Q: The target is a vertebrate endonuclease/exonuclease/phosphatase domain-containing protein.

Target sequence: MDGTGGNWATVGRRSRGGRRVHGQREKRKGKSVGLRIGTLNVGTMTGKGRELADMMERRKVDILCVQETRWKGSKAHSIGAGFKLFYYGVDSKRNGVGVVLKEEFVRNVLEVERVSDRVMSLKLEIEGVMLNVVSGYAPQVGCELEEKERFWSELDEVMESILMDMLVRGTEVMRR

Starting minibinder sequence: MKDDWILFTVDFGDEEDFKRFLERFLKRLPRLLPERRSRDDPDFEVKIERIDGGFVIRMRNPFLLRESR

Structure prediction before any mutation:
């Protein structure tokens, strides 16, 4: 299993021409099959599914977190070229978060947690590695203080949940 | 299961929000680490990498790096 002997998942830029594996390889030893992960504020998902899918395919992006989808609902939705969007939104006019995955990774999703229209997470297990992917959309400077405080509380909850789960799973292994 | 990774991608409005995120995250790490698991453990690493539009935090589960019976 341990395909992550000291390496981390590869992180790609959303811009063209990212250079990811070389930088990581030079700083850490070991080997792994890296995943390219990005993030993008799409401004709206309406009319952008194919464009995102084509970009992800072209740049070999495996997981893309998206923000400001402006789609209401809590669904998983095919967007073309073998990609699927998991999203959550309350309102078709503002906010909304999501995570786009290659279709082949959908079967690896263990948990989807839709905390709010600004915070969601996915838990995946790929080749024995547990990945916790969080997509967040912070309130802009002009937003009400209550909204900002709510966002930070939501993010804190996700951080705590992930870290506690790591602790619990680790201590169970130790006790065997 | 041998490794856990955390990948936070958050679109922050400004650098102050990013600094606030880092502070909140780093404050939580000591609570979860054994007191004797320290900076000298060669298998424990936390990496924070800035990317366009967000950050990736990579941390292997330090509890899964211990030998078990």
């Amino acid at each position: 299993m341990d395909g992550t002997g000291g390496n981390w998942a590869t992180v790609g830029r959303r811009s063209r021409g990212g250079r990811r594996v070389h930088g990581q390889r030079e700083k850490r030893k070991g080997k792994s099959v890296g995943l390219r992960i990005g993030t993008l504020n799409v401004g709206t998902m309406t009319g952008k599914g194919r464009e995102l899918a084509d970009m992800m395919e072209r740049r070999k992006v495996d997981i893309l977190c998206v923000q400001e989808t402006r789609w209401k609902g809590s669904k998983a939705h095919s967007i073309g070229a073998g990609f699927k969007l998991f999203y959550y939104g309350v309102d078709s006019k503002r906010n909304g978060v999501g995570v786009v995955l290659k279709e082949e990774f959908v079967r690896n999703v263990l948990e989807v947690e839709r905390v709010s229209d600004r915070v969601m997470s996915l838990k995946l297990e790929i080749e024995g590695v547990m990945l916790n992917v969080v997509s967040g959309y912070a309130p802009q400077v002009g937003c009400e203080l209550e909204e900002k405080e709510r966002f930070w509380s939501e993010l804190d909850e996700v951080m705590e949940s992930i870290l506690m789960d790591m602790l619990v799973r680790g201590t169970e292994v130790m006790r065997r | 299961m041998k490794d856990d990774w955390i990948l936070f991608t958050v679109d922050f409005g400004d650098e102050e929000d990013f600094k606030r995120f880092l502070e909140r995250f780093l404050k939580r790490l000591p609570r979860l680490l054994p007191e004797r698991r320290s900076r000298d453990d060669p298998d424990f690493e936390v990496k924070i990498e800035r990317i366009d539009g967000g950050f990736v935090i990579r941390m292997r589960n330090p509890f899964l790096l211990r030998e078990s019976r």

A: All structures and effects described here come from computation, not from experimental measurement.

Q: What does E49Q/N61H/L64M do to the binder?

A: It is predicted to be tolerated, with no real change, so the starting design remains the template. Binder Asn61 hydrogen-bonds to the backbone of target Met166, whereas histidine rests against neighboring Leu167. Met64 gives up leucine's contact with target Val173, and Gln49 only grazes the target.

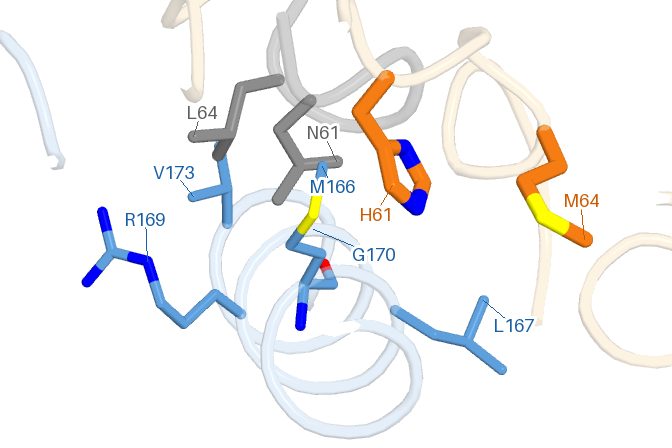
N61H and L64M near target Met166, Leu167 and Val173, with old side chains gray, new ones orange and target residues blue. In every panel, a dashed line is a polar contact in that particular model; the text counts only contacts that most of the models share.

Q: What about T9G/V46I?

A: Predicted binding is stronger, and this candidate becomes the template. In the binder's first strand, Gly9 loses threonine's packing on target Thr39 and Cys65, but keeps the backbone pairing with Val134 and Gly136 and adds a backbone hydrogen bond to Gln67. The pose shifts, so removing the side chain may let the strand settle closer. Binder position 46 makes no steady contact either way, though its contribution cannot be separated.

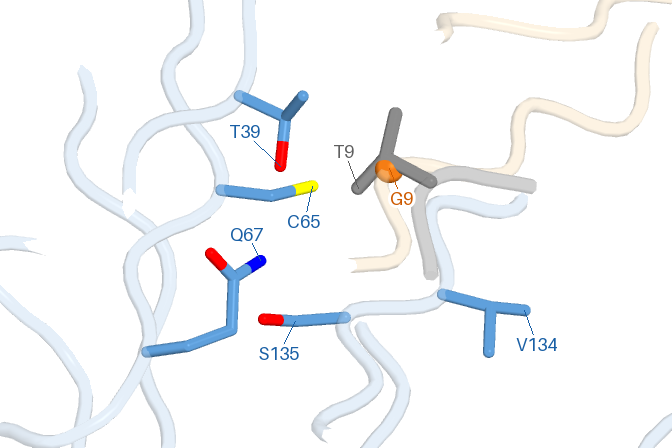
T9G beside target Thr39, Cys65, Gln67 and Val134.

Q: How does I6K/F25M/I48L fare?

A: It is predicted to be severely damaging, with no reliable pose. In the template, binder Ile6 lies against target Ile162 and Met166, and binder Phe25 against Met159. A charged lysine plausibly suits that greasy surface poorly, though the accompanying substitutions may share the blame.

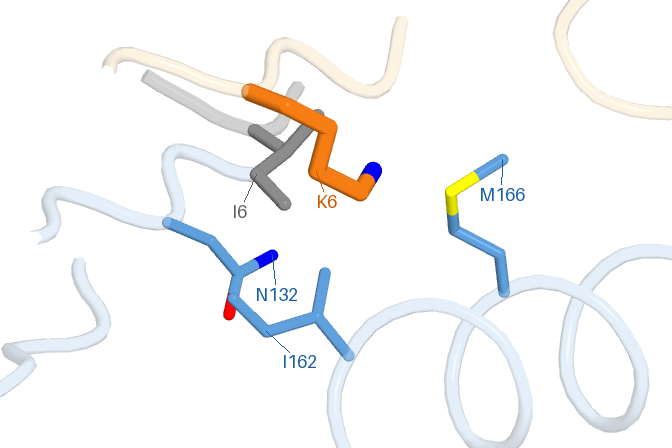
I6K with target Asn132, Ile162 and Met166.

Q: And V10Y/N61D/S68N?

A: Predicted affinity falls. Binder Tyr10 still touches target Gly136, as valine does, but the pose moves and binder Phe8 loses target Met159, perhaps because the ring is too bulky. Binder Asp61 also loses asparagine's hold on target Met166. Position 68 stays clear of the target.

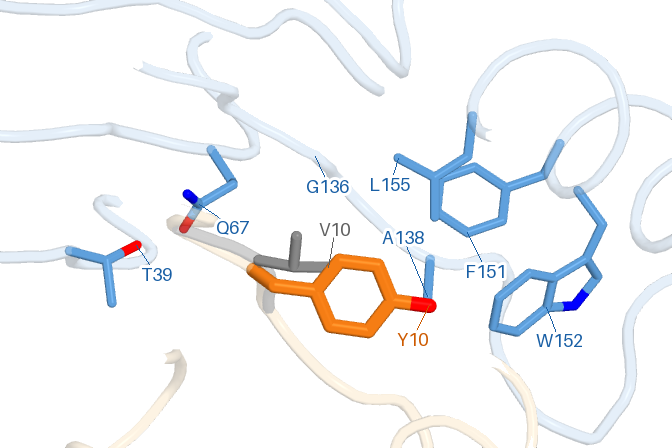
V10Y among target Gly136, Phe151, Trp152 and Leu155.

Q: What happens with L7V/L33R/L64V?

A: This candidate is predicted to bind better and is the new template. Binder Val7 drops leucine's contact with target Val133 while keeping Ile37 and the backbone pairing. Valine favors strands, which may help. Binder Val64 leaves target Val173 and Arg33 makes no steady contact, while elsewhere binder Asp3 gains target Gly12 and binder Val56 gains Thr39. No single substitution can be credited.

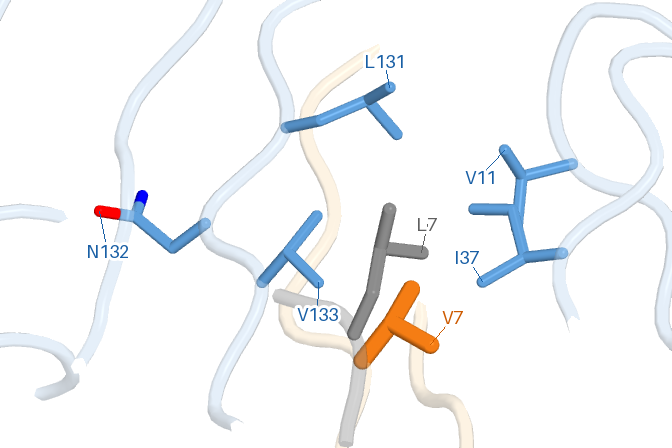
L7V near target Ile37, Asn132 and Val133.

Q: What is the effect of F8D/L29Y/G53A?

A: Predicted binding is far weaker, and no dependable pose emerges. The template's Phe8 nestles against target Val134, Leu155 and Met159, so aspartate would put a charge in a hydrophobic site. That is a likely cause, although replacing binder Leu29, which touches target Leu163, or Gly53 could also matter.

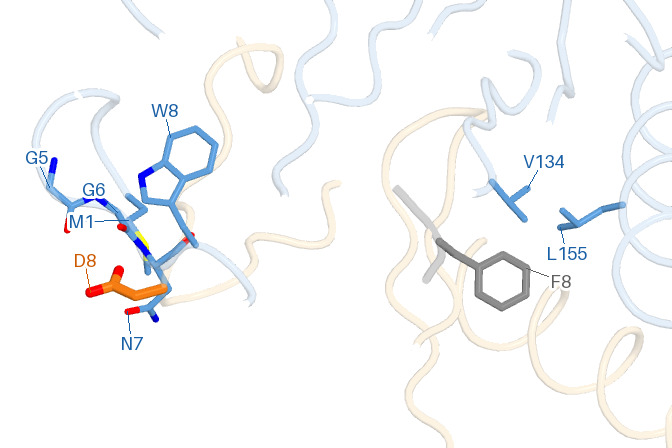
F8D laid onto the earlier design's pose, with target Val134 and Leu155 among the residues drawn.

Q: How about D3V/R24E?

A: The pair is predicted to bind more weakly. Binder Val3 keeps its backbone pairing with target Met130 but loses aspartate's contacts with Gly12, Arg13 and Val129. On the binder's helix, Glu24 still touches target Trp152, but arginine's salt bridge to Asp156 is gone. A negative charge probably sits badly near that acid.

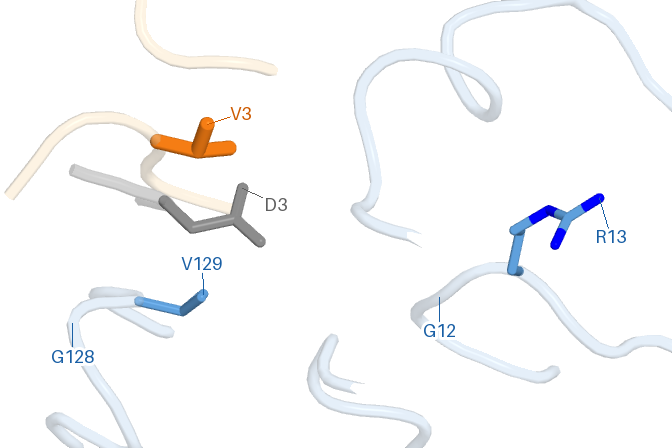
D3V near target Gly12, Arg13 and Val129.

Q: What comes of V10A/R36V/F63L?

A: Predicted affinity falls sharply. Binder Phe63 covers target Leu163, Met166 and Leu167, whereas leucine touches Met174 instead. Binder Ala10 still meets target Gly136 but fills less space, and position 36 makes no steady contact. Reduced hydrophobic packing is a reasonable explanation.

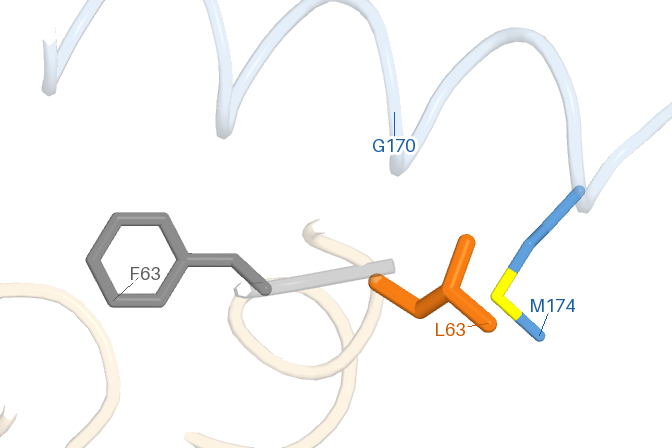
F63L with target Gly170 and Met174, the old binder laid onto the new pose.

Q: And D3Y/K47W/F63Y?

A: The candidate is predicted to bind worse. Binder Tyr3 retains only the backbone pairing with target Met130, and Trp47, like the lysine it replaces, merely brushes the target. Binder Tyr63 loses phenylalanine's packing altogether as the pose shifts, perhaps because its hydroxyl is ill suited to that nonpolar patch.

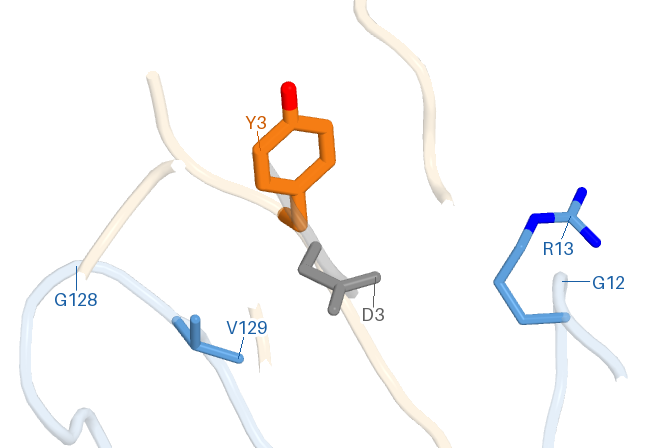
D3Y beside target Gly12, Arg13 and Val129.

Q: What does W5H/V56W do?

A: It is predicted to be damaging. Binder His5 preserves the strand pairing and the contact with target Leu131, but trades Val11 for Val129. Binder Trp56 touches target Ile37 in place of valine's Ala9, Gly38 and Thr39. Its bulk may drive the change in pose, in which binder Ile6 and Phe8 each lose a hydrophobic partner.

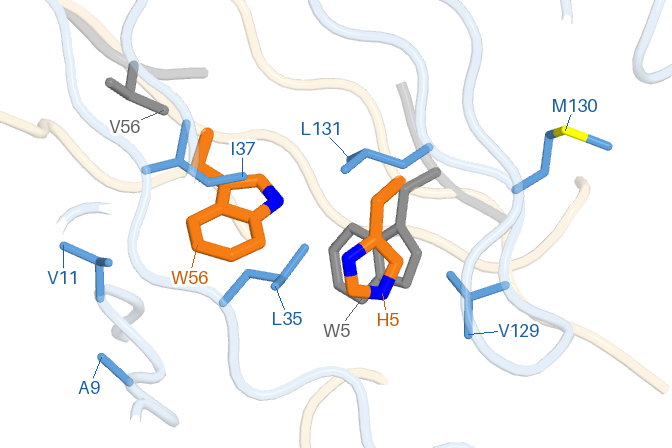
W5H and V56W with target Ala9, Val11, Ile37 and Leu131.

Q: How does D11Y/E45Y/G53N turn out?

A: It is predicted to bind much more weakly, without a trustworthy pose. The template's Asp11 hydrogen-bonds to target Asn41 and fits against Gln67 and Tyr137, while its Glu45 and Gly53 hardly reach the target. Tyrosine may crowd that polar site, but there is no reliable structure to show it.

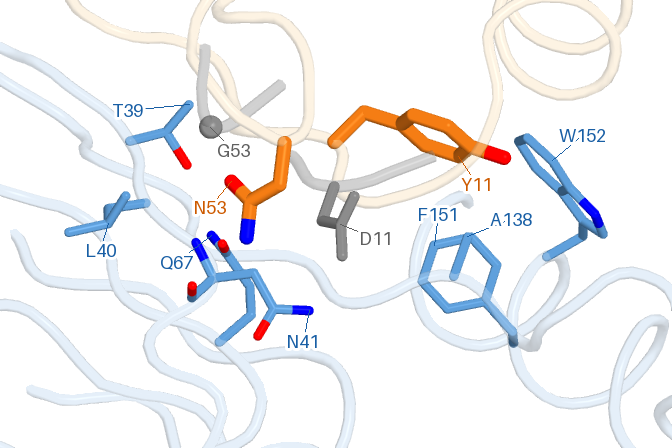
D11Y and G53N laid onto the earlier design's pose, near target Thr39, Asn41 and Gln67.

Q: What about D11L/R28Y/L65N?

A: Predicted binding is much weaker. Binder Leu11 keeps aspartate's packing and backbone pairing, but not its hydrogen bond to target Asn41. Binder Tyr28 forfeits arginine's salt bridges to target Asp156 and Glu160, and binder Asn65 loses leucine's contact with Met174. These losses probably add up.

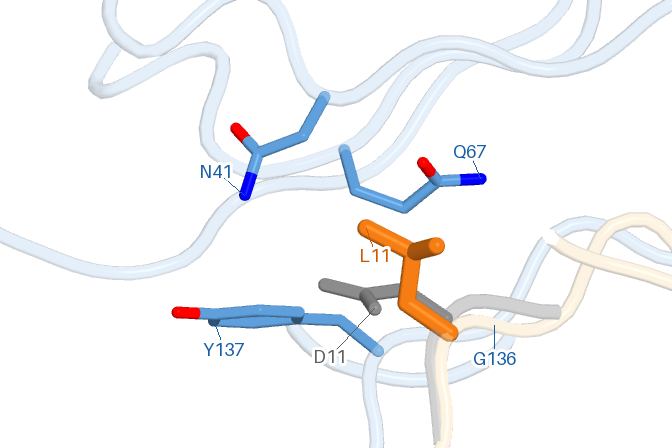
D11L against target Asn41, Gln67 and Tyr137.

Q: And D11I/K47P?

A: Predicted affinity falls. Binder Ile11 likewise packs in place without hydrogen-bonding to target Asn41, suggesting that filling this site is not enough. Pro47 removes only a glancing contact, but proline could also disturb the binder's second strand.

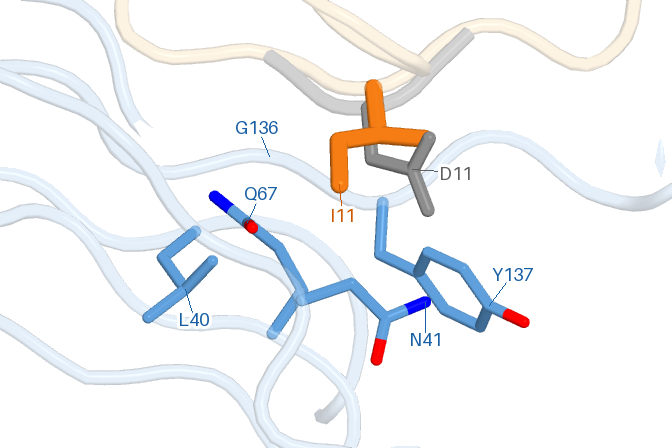
D11I with target Asn41, Gln67 and Tyr137.

Q: What is the result of D3L/G13F/G53Y?

A: It is predicted to bind worse. The binder's new rings do add contacts, Phe13 with target Gln140 and Val141, and Tyr53 with Gly38, Thr39, Arg59 and Val61. However, binder Leu3 loses target Gly12 and Arg13, binder Phe8 loses Leu155, and binder Phe25 loses Leu163. The additions apparently cannot make up for this.

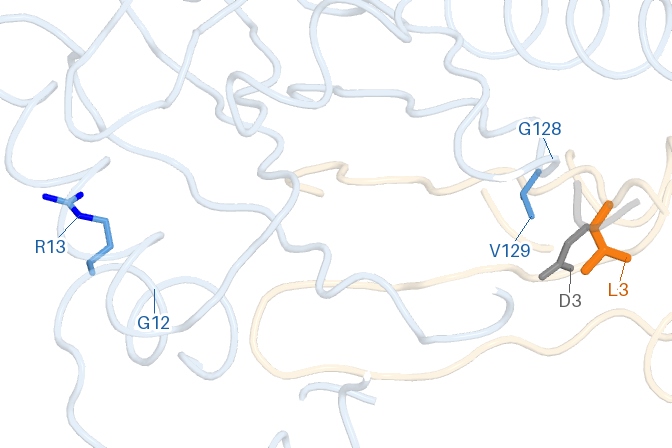
D3L near target Gly12, Arg13 and Val129.

Q: How does V10I/L29I/F55Y fare?

A: It is predicted to be advantageous and takes over as the template. Binder Ile10 keeps valine's contact with target Gly136 and also reaches Leu155. Binder Ile29 gives up target Leu163, and position 55 only skims Thr39 before and after. Isoleucine may fill a space too large for alanine and too tight for tyrosine, though no candidate changes position 10 alone.

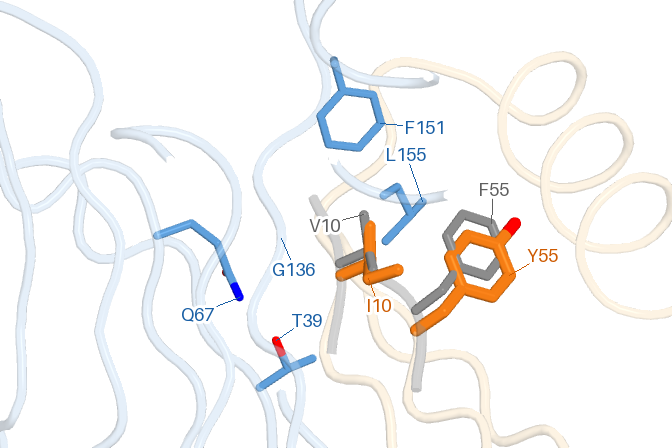
V10I and F55Y with target Thr39, Gly136 and Leu155.

Q: What about K2R/R20V/N61L?

A: The combination is predicted to be highly damaging. Binder Lys2 forms a salt bridge with target Glu125, whereas arginine ends up near the like charge of Arg169. Binder Val20 still touches target Trp152 but loses the salt bridge to Glu149. Binder Leu61 packs on target Met166 without asparagine's hydrogen bond. The pose shifts, and poorer charge pairing seems a likely contributor.

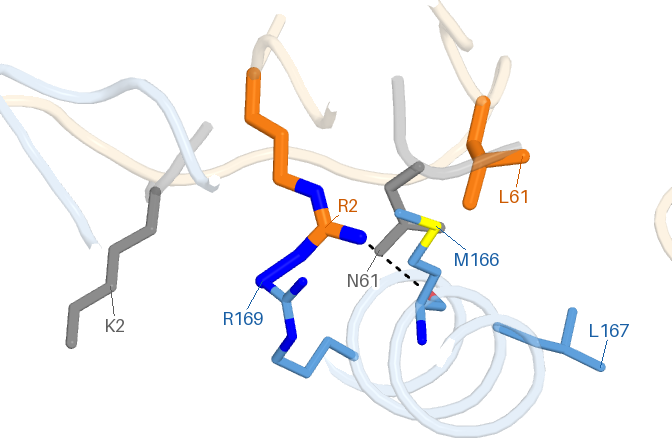
K2R and N61L with target Met166, Leu167 and Arg169, the old binder laid onto the new pose.

Q: Which design is best overall?

A: The template carrying L7V/T9G/V10I/L29I/L33R/V46I/F55Y/L64V is predicted to bind far more tightly than the starting design, and its interface is modelled with confidence.

Final sequence: MKDDWIVFGIDFGDEEDFKRFLERFLKRIPRLRPERRSRDDPDFEIKIERIDGGYVIRMRNPFVLRESR

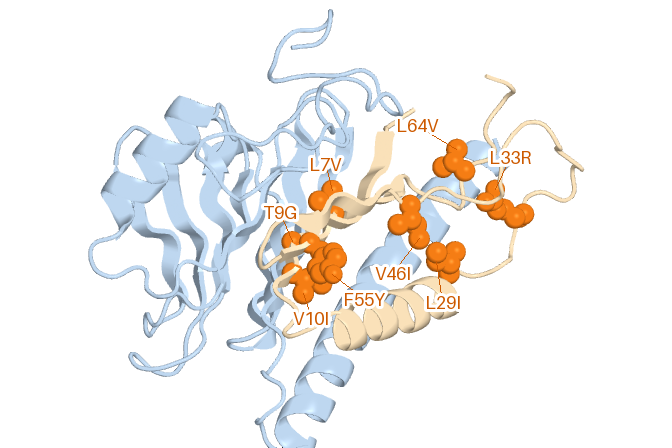
The final complex, with the target pale blue, the binder pale orange and side chains that differ from the start as orange spheres.

Q: What does this target want from a binder?

A: The predictions favor a strand, binder residues 3 to 11, that pairs its backbone with the target from Met130 to Ala138. Along it they favor Trp5, compact Val7, Gly9, and hydrophobic Ile6, Phe8 and Ile10 facing the target's helical surface. Binder Asp11 supplies a hydrogen bond to target Asn41. Hydrophobic replacements for binder Asp3 also fare worse, although its contacts vary between templates.

The binder's helix does best with Phe21 and Phe25 against target Trp152, Leu155, Met159 and Leu163, and with Arg20, Arg24 and Arg28 meeting the target's Glu149, Asp156 and Glu160. At the edges, binder Lys2 pairs with target Glu125, while binder Asn61 and Phe63 hold the region around Met166.

Since every candidate combines substitutions, these preferences are inferences. They argue against charges at binder positions 6 and 8, large rings at 10, 11 and 56, and giving up salt bridges or central packing for extra contacts at the periphery.